# Mutating a nanobody against a bacterial PIN domain protein

The surface this nanobody covers on its target, a bacterial PIN domain-containing protein, is largely helical. Alanines and larger hydrophobic residues lie alongside arginines and neighbouring loops.

Target: MPTVILDTDFLSAFLKIERLDLVRDLFRVEVVWIPPAVHREIAQTDLLTRLVDTEWLEVVAPDANLLSDLTQREAFQGLGAGEQECIALALRHPDAMLLTNDNKARQVAAQQGLAVVNIPAFLLACKRAGMADRASLEAIVRDLQDKDHYEFRQEVLKALLE

Starting nanobody: QVQLQESGGGLVQTGGSLRLSCKASGRLLNELIRAWSRQAPGKQREFVASIISFGRTTYYSGSVKGRFTVSRDNAKETVYLQMNDLKPEDSAVYYCAAFVVVKNGGKVEWQEYWGRGTQVTVSS

Predicted starting complex, target first:
Amino acid sequence: MPTVILDTDFLSAFLKIERLDLVRDLFRVEVVWIPPAVHREIAQTDLLTRLVDTEWLEVVAPDANLLSDLTQREAFQGLGAGEQECIALALRHPDAMLLTNDNKARQVAAQQGLAVVNIPAFLLACKRAGMADRASLEAIVRDLQDKDHYEFRQEVLKALLE
Amino acid sequence: QVQLQESGGGLVQTGGSLRLSCKASGRLLNELIRAWSRQAPGKQREFVASIISFGRTTYYSGSVKGRFTVSRDNAKETVYLQMNDLKPEDSAVYYCAAFVVVKNGGKVEWQEYWGRGTQVTVSS
């Protein structure tokens, strides 16, 4: 079973559209992990009730020594606390999958050898898994645009919807 | 330069069975999904079955559920599609695809690899 870890921007987007179920369904896991900083960042928003209602999210702290070592590195100093904790948590789990939409965090995580998935890649995976048909993907895309103000590039929209 | 190669297609009578193989020519790092699709003449390509690279989770289209089974042999980098109780409407070119997360930065963070397809023909 993969260890699935959500960063704040990915978690926020799917809480807003009330489709966080897609993450659990695609990976067929009983729990999904978020580090304390991600929990704290969401808890300061109007998504708190939706966060608390998601019983299968587990708050898991990273190794404190590893986190301290990573945050001293120049490449990591441009990342938010949630992103730093996600990467630290993932590095201790060889089957980890980090879901984040921030390009810098994704680049840093990839340089550490981590498997990283952004929203476009995740939705394409749902399509390729046969989990979402065109009508479902159209609705998800529209909700992300409307509720998260997510901007899809045209080649991504074409890949998802055609 | 990894390539996918399908094999195992052929001619079979209604009610028969075939096993398709999809072998990658090398290791696909960060592969999320290996999937089977099919395309009959004059029709759009349609999803058949898939398997998540971790955890062995499988998905099937309604038309093949209960008759087809997808499985994976990680040591051989091969995904199989066992097709039982075949019907004439299962006749198509069957394609294998892999969906891979690209680690480097950039605008698009995925790669799709498609095989050339293998013909399955189910006779009455």

All structures and binding outcomes here are computed, and none comes from an experiment. Numbering is sequential along each chain, not by an antibody scheme. Mutations are always in the binder, and each mutant is compared with the baseline, the best design so far.

## Valine 101 to tyrosine, tryptophan 110 to leucine

This mutant seems, in the prediction, to bind less strongly than the starting design. In CDR3, Trp110 rests against target Pro120, Ala121, Leu124 and Val156, while Val101 grazes target Val116 and Val117. The mutant has no reliable placement, but leucine may cover too little of tryptophan's patch.

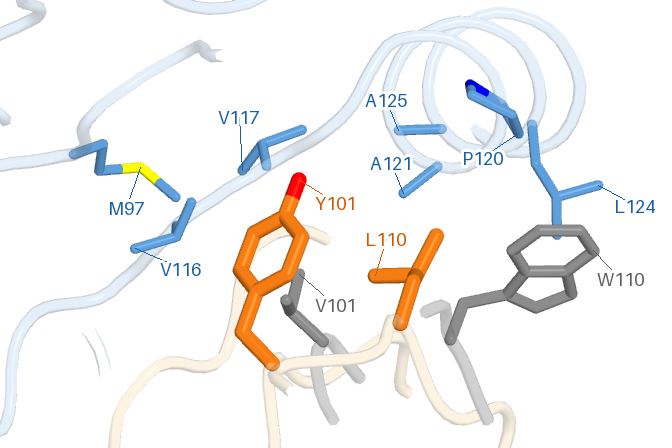
Tryptophan 110 to leucine and valine 101 to tyrosine near target Val117 and Leu124, with old side chains gray, new ones orange and target residues blue. Each close-up shows one of several predicted models, with close polar atoms joined by dashes; the description keeps to bonds found in a majority of the models.

## Alanine 35 to valine, serine 50 to arginine

For this mutant, predicted binding is worse. Ser50 in CDR2 hydrogen-bonds to the backbone of target Ala129, and Ala35 in CDR1 just reaches target Arg128. No dependable complex emerges, perhaps because the larger replacements crowd this spot.

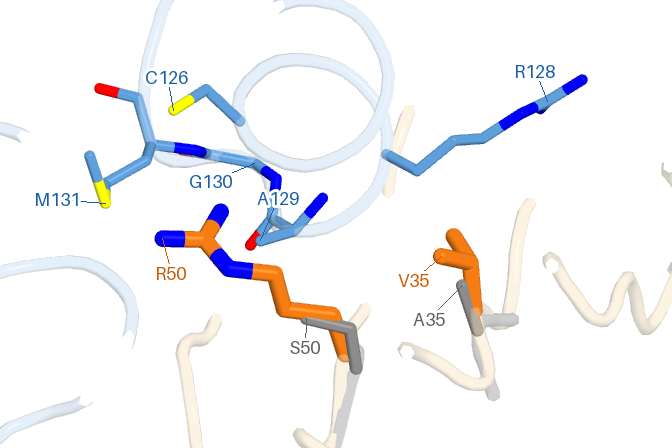
Serine 50 to arginine and alanine 35 to valine, overlaid on the earlier pose near target Arg128 and Ala129.

## Valine 101 to phenylalanine, glutamate 112 to aspartate

Here predicted binding is enhanced, and both mutations enter the baseline. Asp112 keeps the salt bridge to target Arg128 and now also lies against it, so the shorter acid may fit more snugly. Phe101 finds no consistent partner, and binder Leu32 and Trp110 lose some packing, so the contacts explain the gain poorly.

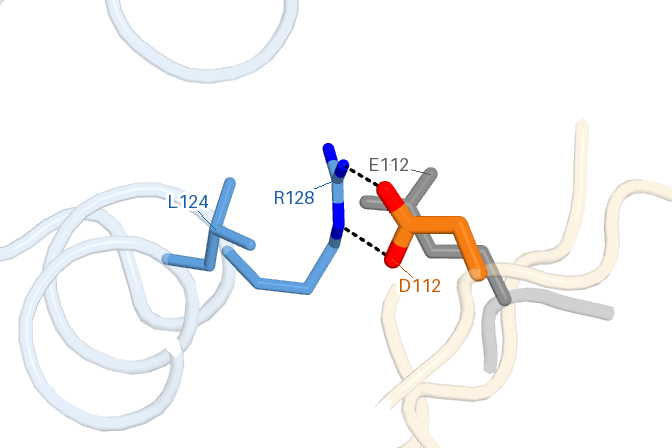
Glutamate 112 to aspartate beside target Leu124 and Arg128.

## Phenylalanine 99 to tyrosine, aspartate 112 to glycine

Following these mutations, the nanobody is expected to bind far more weakly, and its position is uncertain. Phe99 in CDR3 sits on target Leu124 and Ala125, where a hydroxyl may be unwelcome. Glycine cannot form the salt bridge to target Arg128.

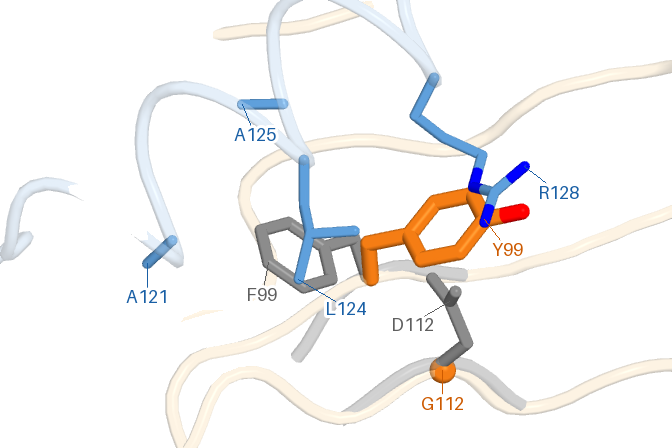
Phenylalanine 99 to tyrosine and aspartate 112 to glycine, overlaid on the earlier pose near target Leu124 and Arg128.

## Leucine 32 to phenylalanine, threonine 57 to serine

With this pair, predicted affinity goes up, and both are kept. In CDR1, Leu32 touches only target Phe27, whereas Phe32 also reaches Leu26 and Ala125, plausibly filling that hydrophobic patch better. Ser57 in CDR2 adds a hydrogen bond to target Arg28, and binder Phe101 now meets target Met97 and Ala125.

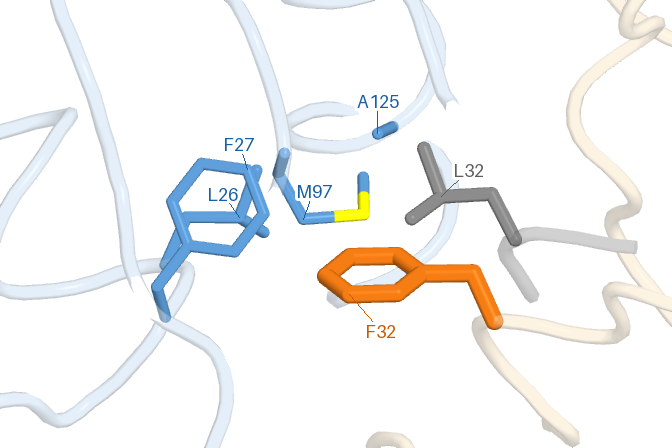
Leucine 32 to phenylalanine among target Leu26, Phe27, Met97 and Ala125.

## Isoleucine 52 to tryptophan, tryptophan 110 to isoleucine

As modelled, this mutant binds far more weakly than the baseline. Ile52 in CDR2 contacts target Leu26 and Ala129, and Trp110 covers target Ala121 and Leu124. Without a trustworthy pose, crowding at the first site and lost coverage at the second remain guesses.

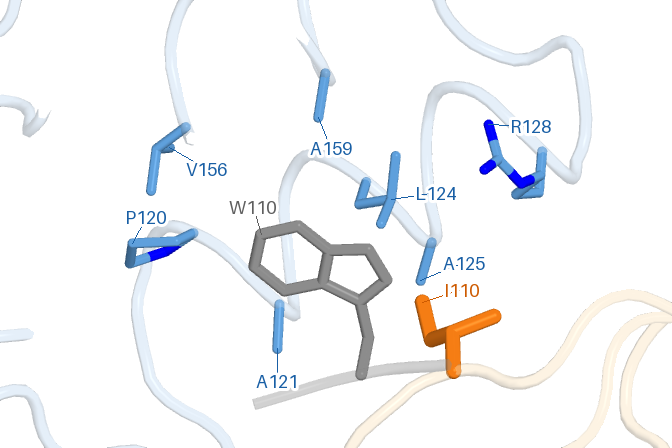
Tryptophan 110 to isoleucine near target Ala121, Leu124 and Val156.

## Phenylalanine 32 to valine, glycine 105 to tyrosine

It seems from the prediction that this mutant binds far less strongly, with no clear placement. Valine is probably too short to span target Leu26, Phe27 and Ala125 as Phe32 does. Gly105 has no lasting contact, though replacing it could reshape CDR3.

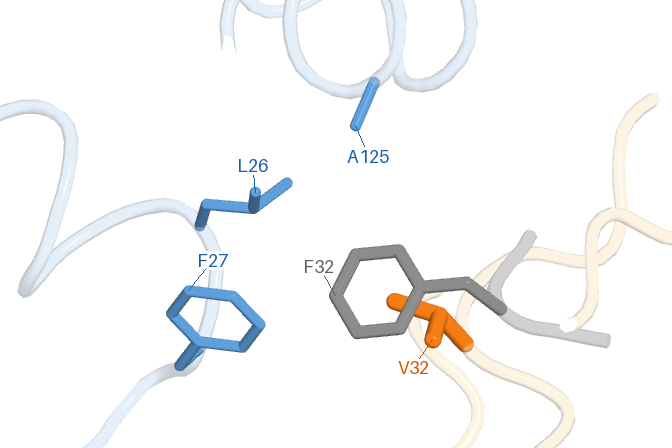
Phenylalanine 32 to valine beside target Leu26, Phe27 and Ala125.

## Phenylalanine 54 to arginine, alanine 97 to arginine

For this pair, computed binding is much worse, and the complex is unresolved. Phe54 in CDR2 leans on target Pro2, while Ala97 in CDR3 brushes target Arg128. Positive charge may suit neither a nonpolar contact nor a spot beside another arginine.

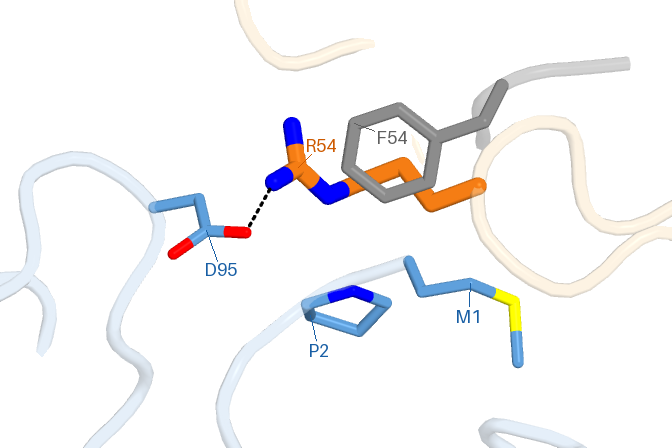
Phenylalanine 54 to arginine near target Met1, Pro2 and Asp95.

## Phenylalanine 99 to valine, aspartate 112 to glutamate

Here predicted binding is greatly diminished. Phe99 spans target Leu124, Ala125 and Arg128, but valine retains only Leu124, and binder Phe101 loses packing too. Glu112 preserves the salt bridge and touches target Leu124, which makes the missing ring the likelier cause.

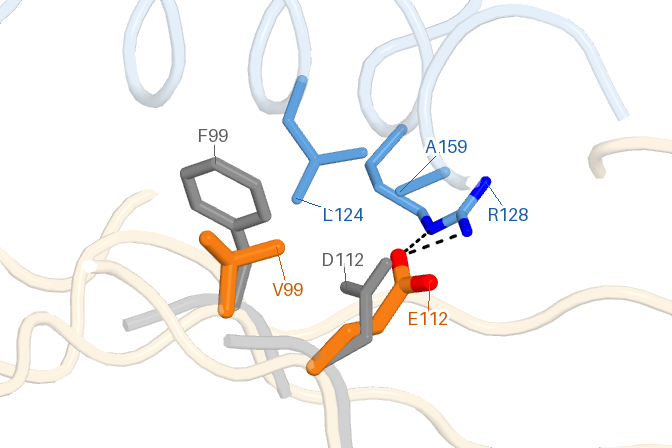
Phenylalanine 99 to valine and aspartate 112 to glutamate near target Leu124 and Arg128, with the old binder overlaid on the new pose.

## Isoleucine 33 to valine, valine 102 to threonine

Following these mutations, the nanobody is predicted to bind more strongly, and it becomes the baseline. Val33 in CDR1 touches target Ala125, Arg128 and Ala129 just as isoleucine does, and position 102 has no stable contact either way.

The gain may reflect a small resettling. Binder Phe32 reaches target Met97, and binder Ser57 trades its hydrogen bond with target Arg28 for bonds to the Leu26 and Phe27 backbone, although binder Phe101 and Trp110 give up some packing.

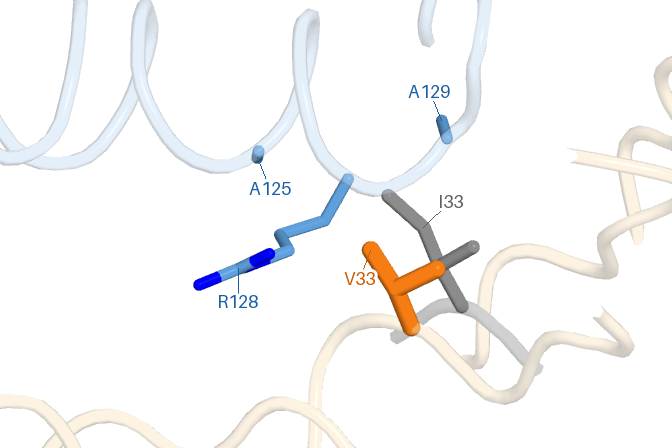
Isoleucine 33 to valine beside target Ala125, Arg128 and Ala129.

## Phenylalanine 99 to aspartate, phenylalanine 101 to aspartate

With these mutations, expected affinity drops sharply, and no credible pose remains. The two rings cover target Leu124 and Ala125, with Phe101 extending to Ala121. Aspartates would probably have to shed water against this nonpolar surface for little return.

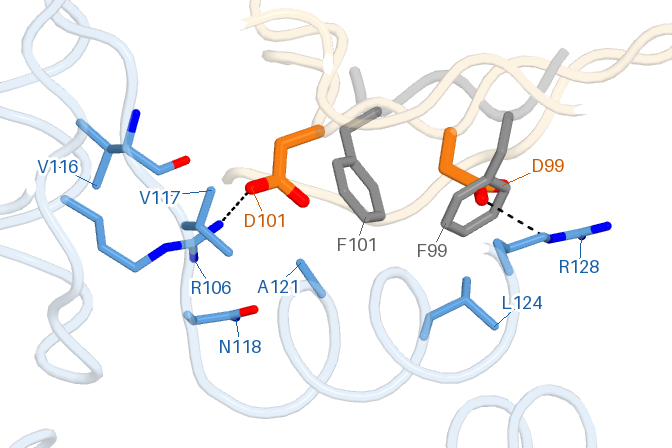
Phenylalanines 99 and 101 to aspartate near target Ala121, Leu124 and Arg128.

## Phenylalanine 54 to isoleucine, aspartate 112 to glutamate

As computed, this mutant binds much more weakly than the baseline. Phe54 now contacts target Pro2, Phe27, Met97 and Ala115, while isoleucine keeps only Pro2. Binder Phe99 and Lys103 also lose packing. Glu112 still pairs with target Arg128, so lost packing looks the better explanation.

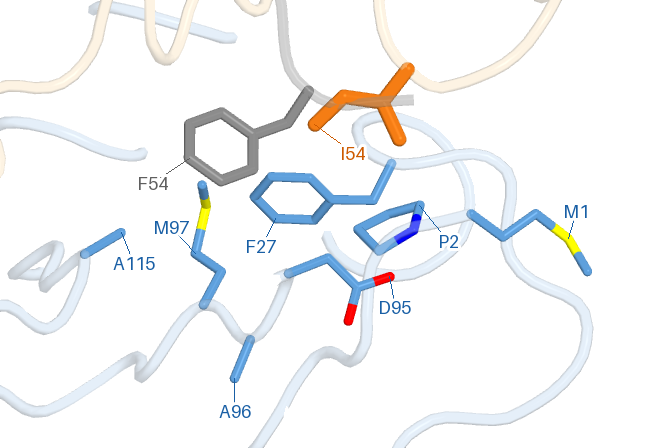
Phenylalanine 54 to isoleucine among target Pro2, Phe27, Met97 and Ala115.

## Valine 33 to asparagine, valine 108 to tyrosine

The prediction suggests that this mutant binds far less strongly, and it cannot be placed reliably. Polar asparagine may be a poor match for target Ala125 and Ala129. Val108 in CDR3 touches target Ala121 and hydrogen-bonds through its backbone to target Arg153, an arrangement that bulky tyrosine could disturb.

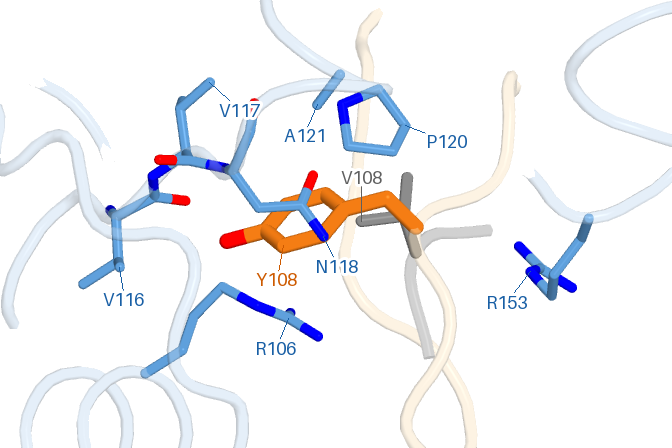
Valine 108 to tyrosine, overlaid on the earlier pose near target Ala121 and Arg153.

## Phenylalanine 32 to tyrosine, tyrosine 59 to phenylalanine

For this mutant, modelled binding is far worse. Lacking the hydroxyl, Phe59 in CDR2 loses hydrogen bonds to the backbone of target Asp25 and Leu26, despite packing more widely. Tyr32 gains a bond to the backbone of target Val116 but leaves Leu26, Phe27, Met97 and Ala125. Either change could be responsible.

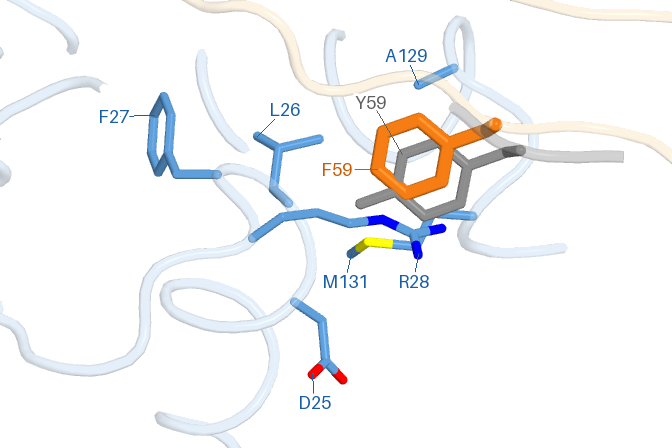
Tyrosine 59 to phenylalanine near target Asp25, Leu26, Ala129 and Met131.

## Threonine 58 to valine, glycine 106 to asparagine

Here predicted binding is diminished. Val58 in CDR2 keeps threonine's backbone hydrogen bond to target Arg28. In CDR3, Asn106 loses glycine's backbone bond to target Arg106 and only skims Gln107, so the loop may need glycine's flexibility.

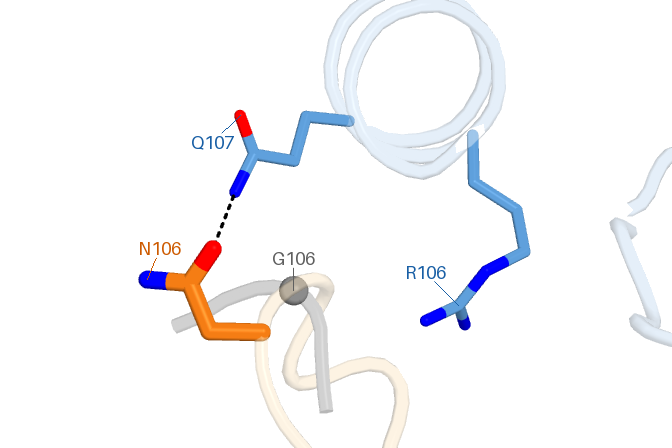
Glycine 106 to asparagine beside target Arg106 and Gln107.

## Phenylalanine 99 to aspartate, valine 108 to isoleucine

With this pair, computed affinity falls steeply, leaving no convincing complex. Isoleucine adds little bulk beside target Ala121, whereas aspartate replaces the ring on target Leu124 and Ala125 with a charge, probably the greater disruption.

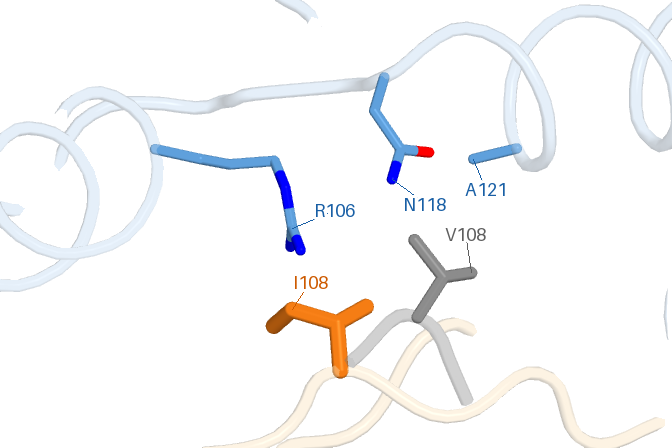
Valine 108 to isoleucine, overlaid on the earlier pose near target Arg106, Asn118 and Ala121.

## The best design and what this target wants

The best design is predicted to bind far better than the start, with moderate confidence in its interface. It carries leucine 32 to phenylalanine, isoleucine 33 to valine, threonine 57 to serine, valine 101 to phenylalanine, valine 102 to threonine and glutamate 112 to aspartate.

Final nanobody: QVQLQESGGGLVQTGGSLRLSCKASGRLLNEFVRAWSRQAPGKQREFVASIISFGRSTYYSGSVKGRFTVSRDNAKETVYLQMNDLKPEDSAVYYCAAFVFTKNGGKVEWQDYWGRGTQVTVSS

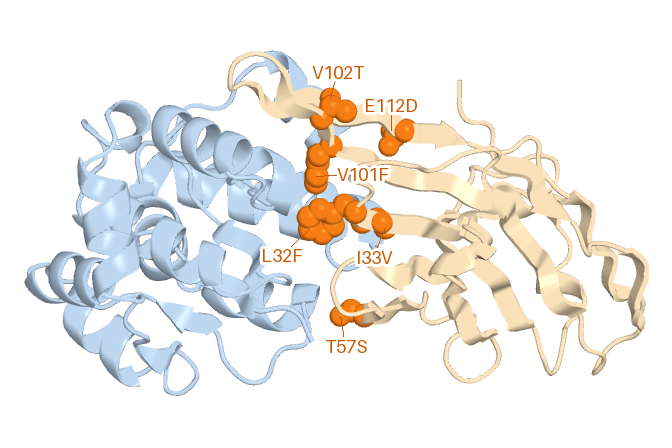
The final complex, with the target pale blue, the binder pale orange and side chains that differ from the start as orange spheres.

Because the mutations come in pairs, individual preferences are inferences. The predictions favor phenylalanines at binder positions 32 and 54, around target Phe27 and Met97. They also favor binder Phe99, Phe101 and Trp110 around target Leu124, with a compact hydrophobic residue at binder position 33.

Around those rings, they favor binder Ser57 and Tyr59 for hydrogen bonds to the target backbone, Ser50 against target Ala129, Gly106 beside target Arg106, and Asp112 opposite target Arg128. They argue against shrinking the rings, putting charges or hydroxyls on the hydrophobic patches, and adding much bulk at binder positions 50, 52 and 108.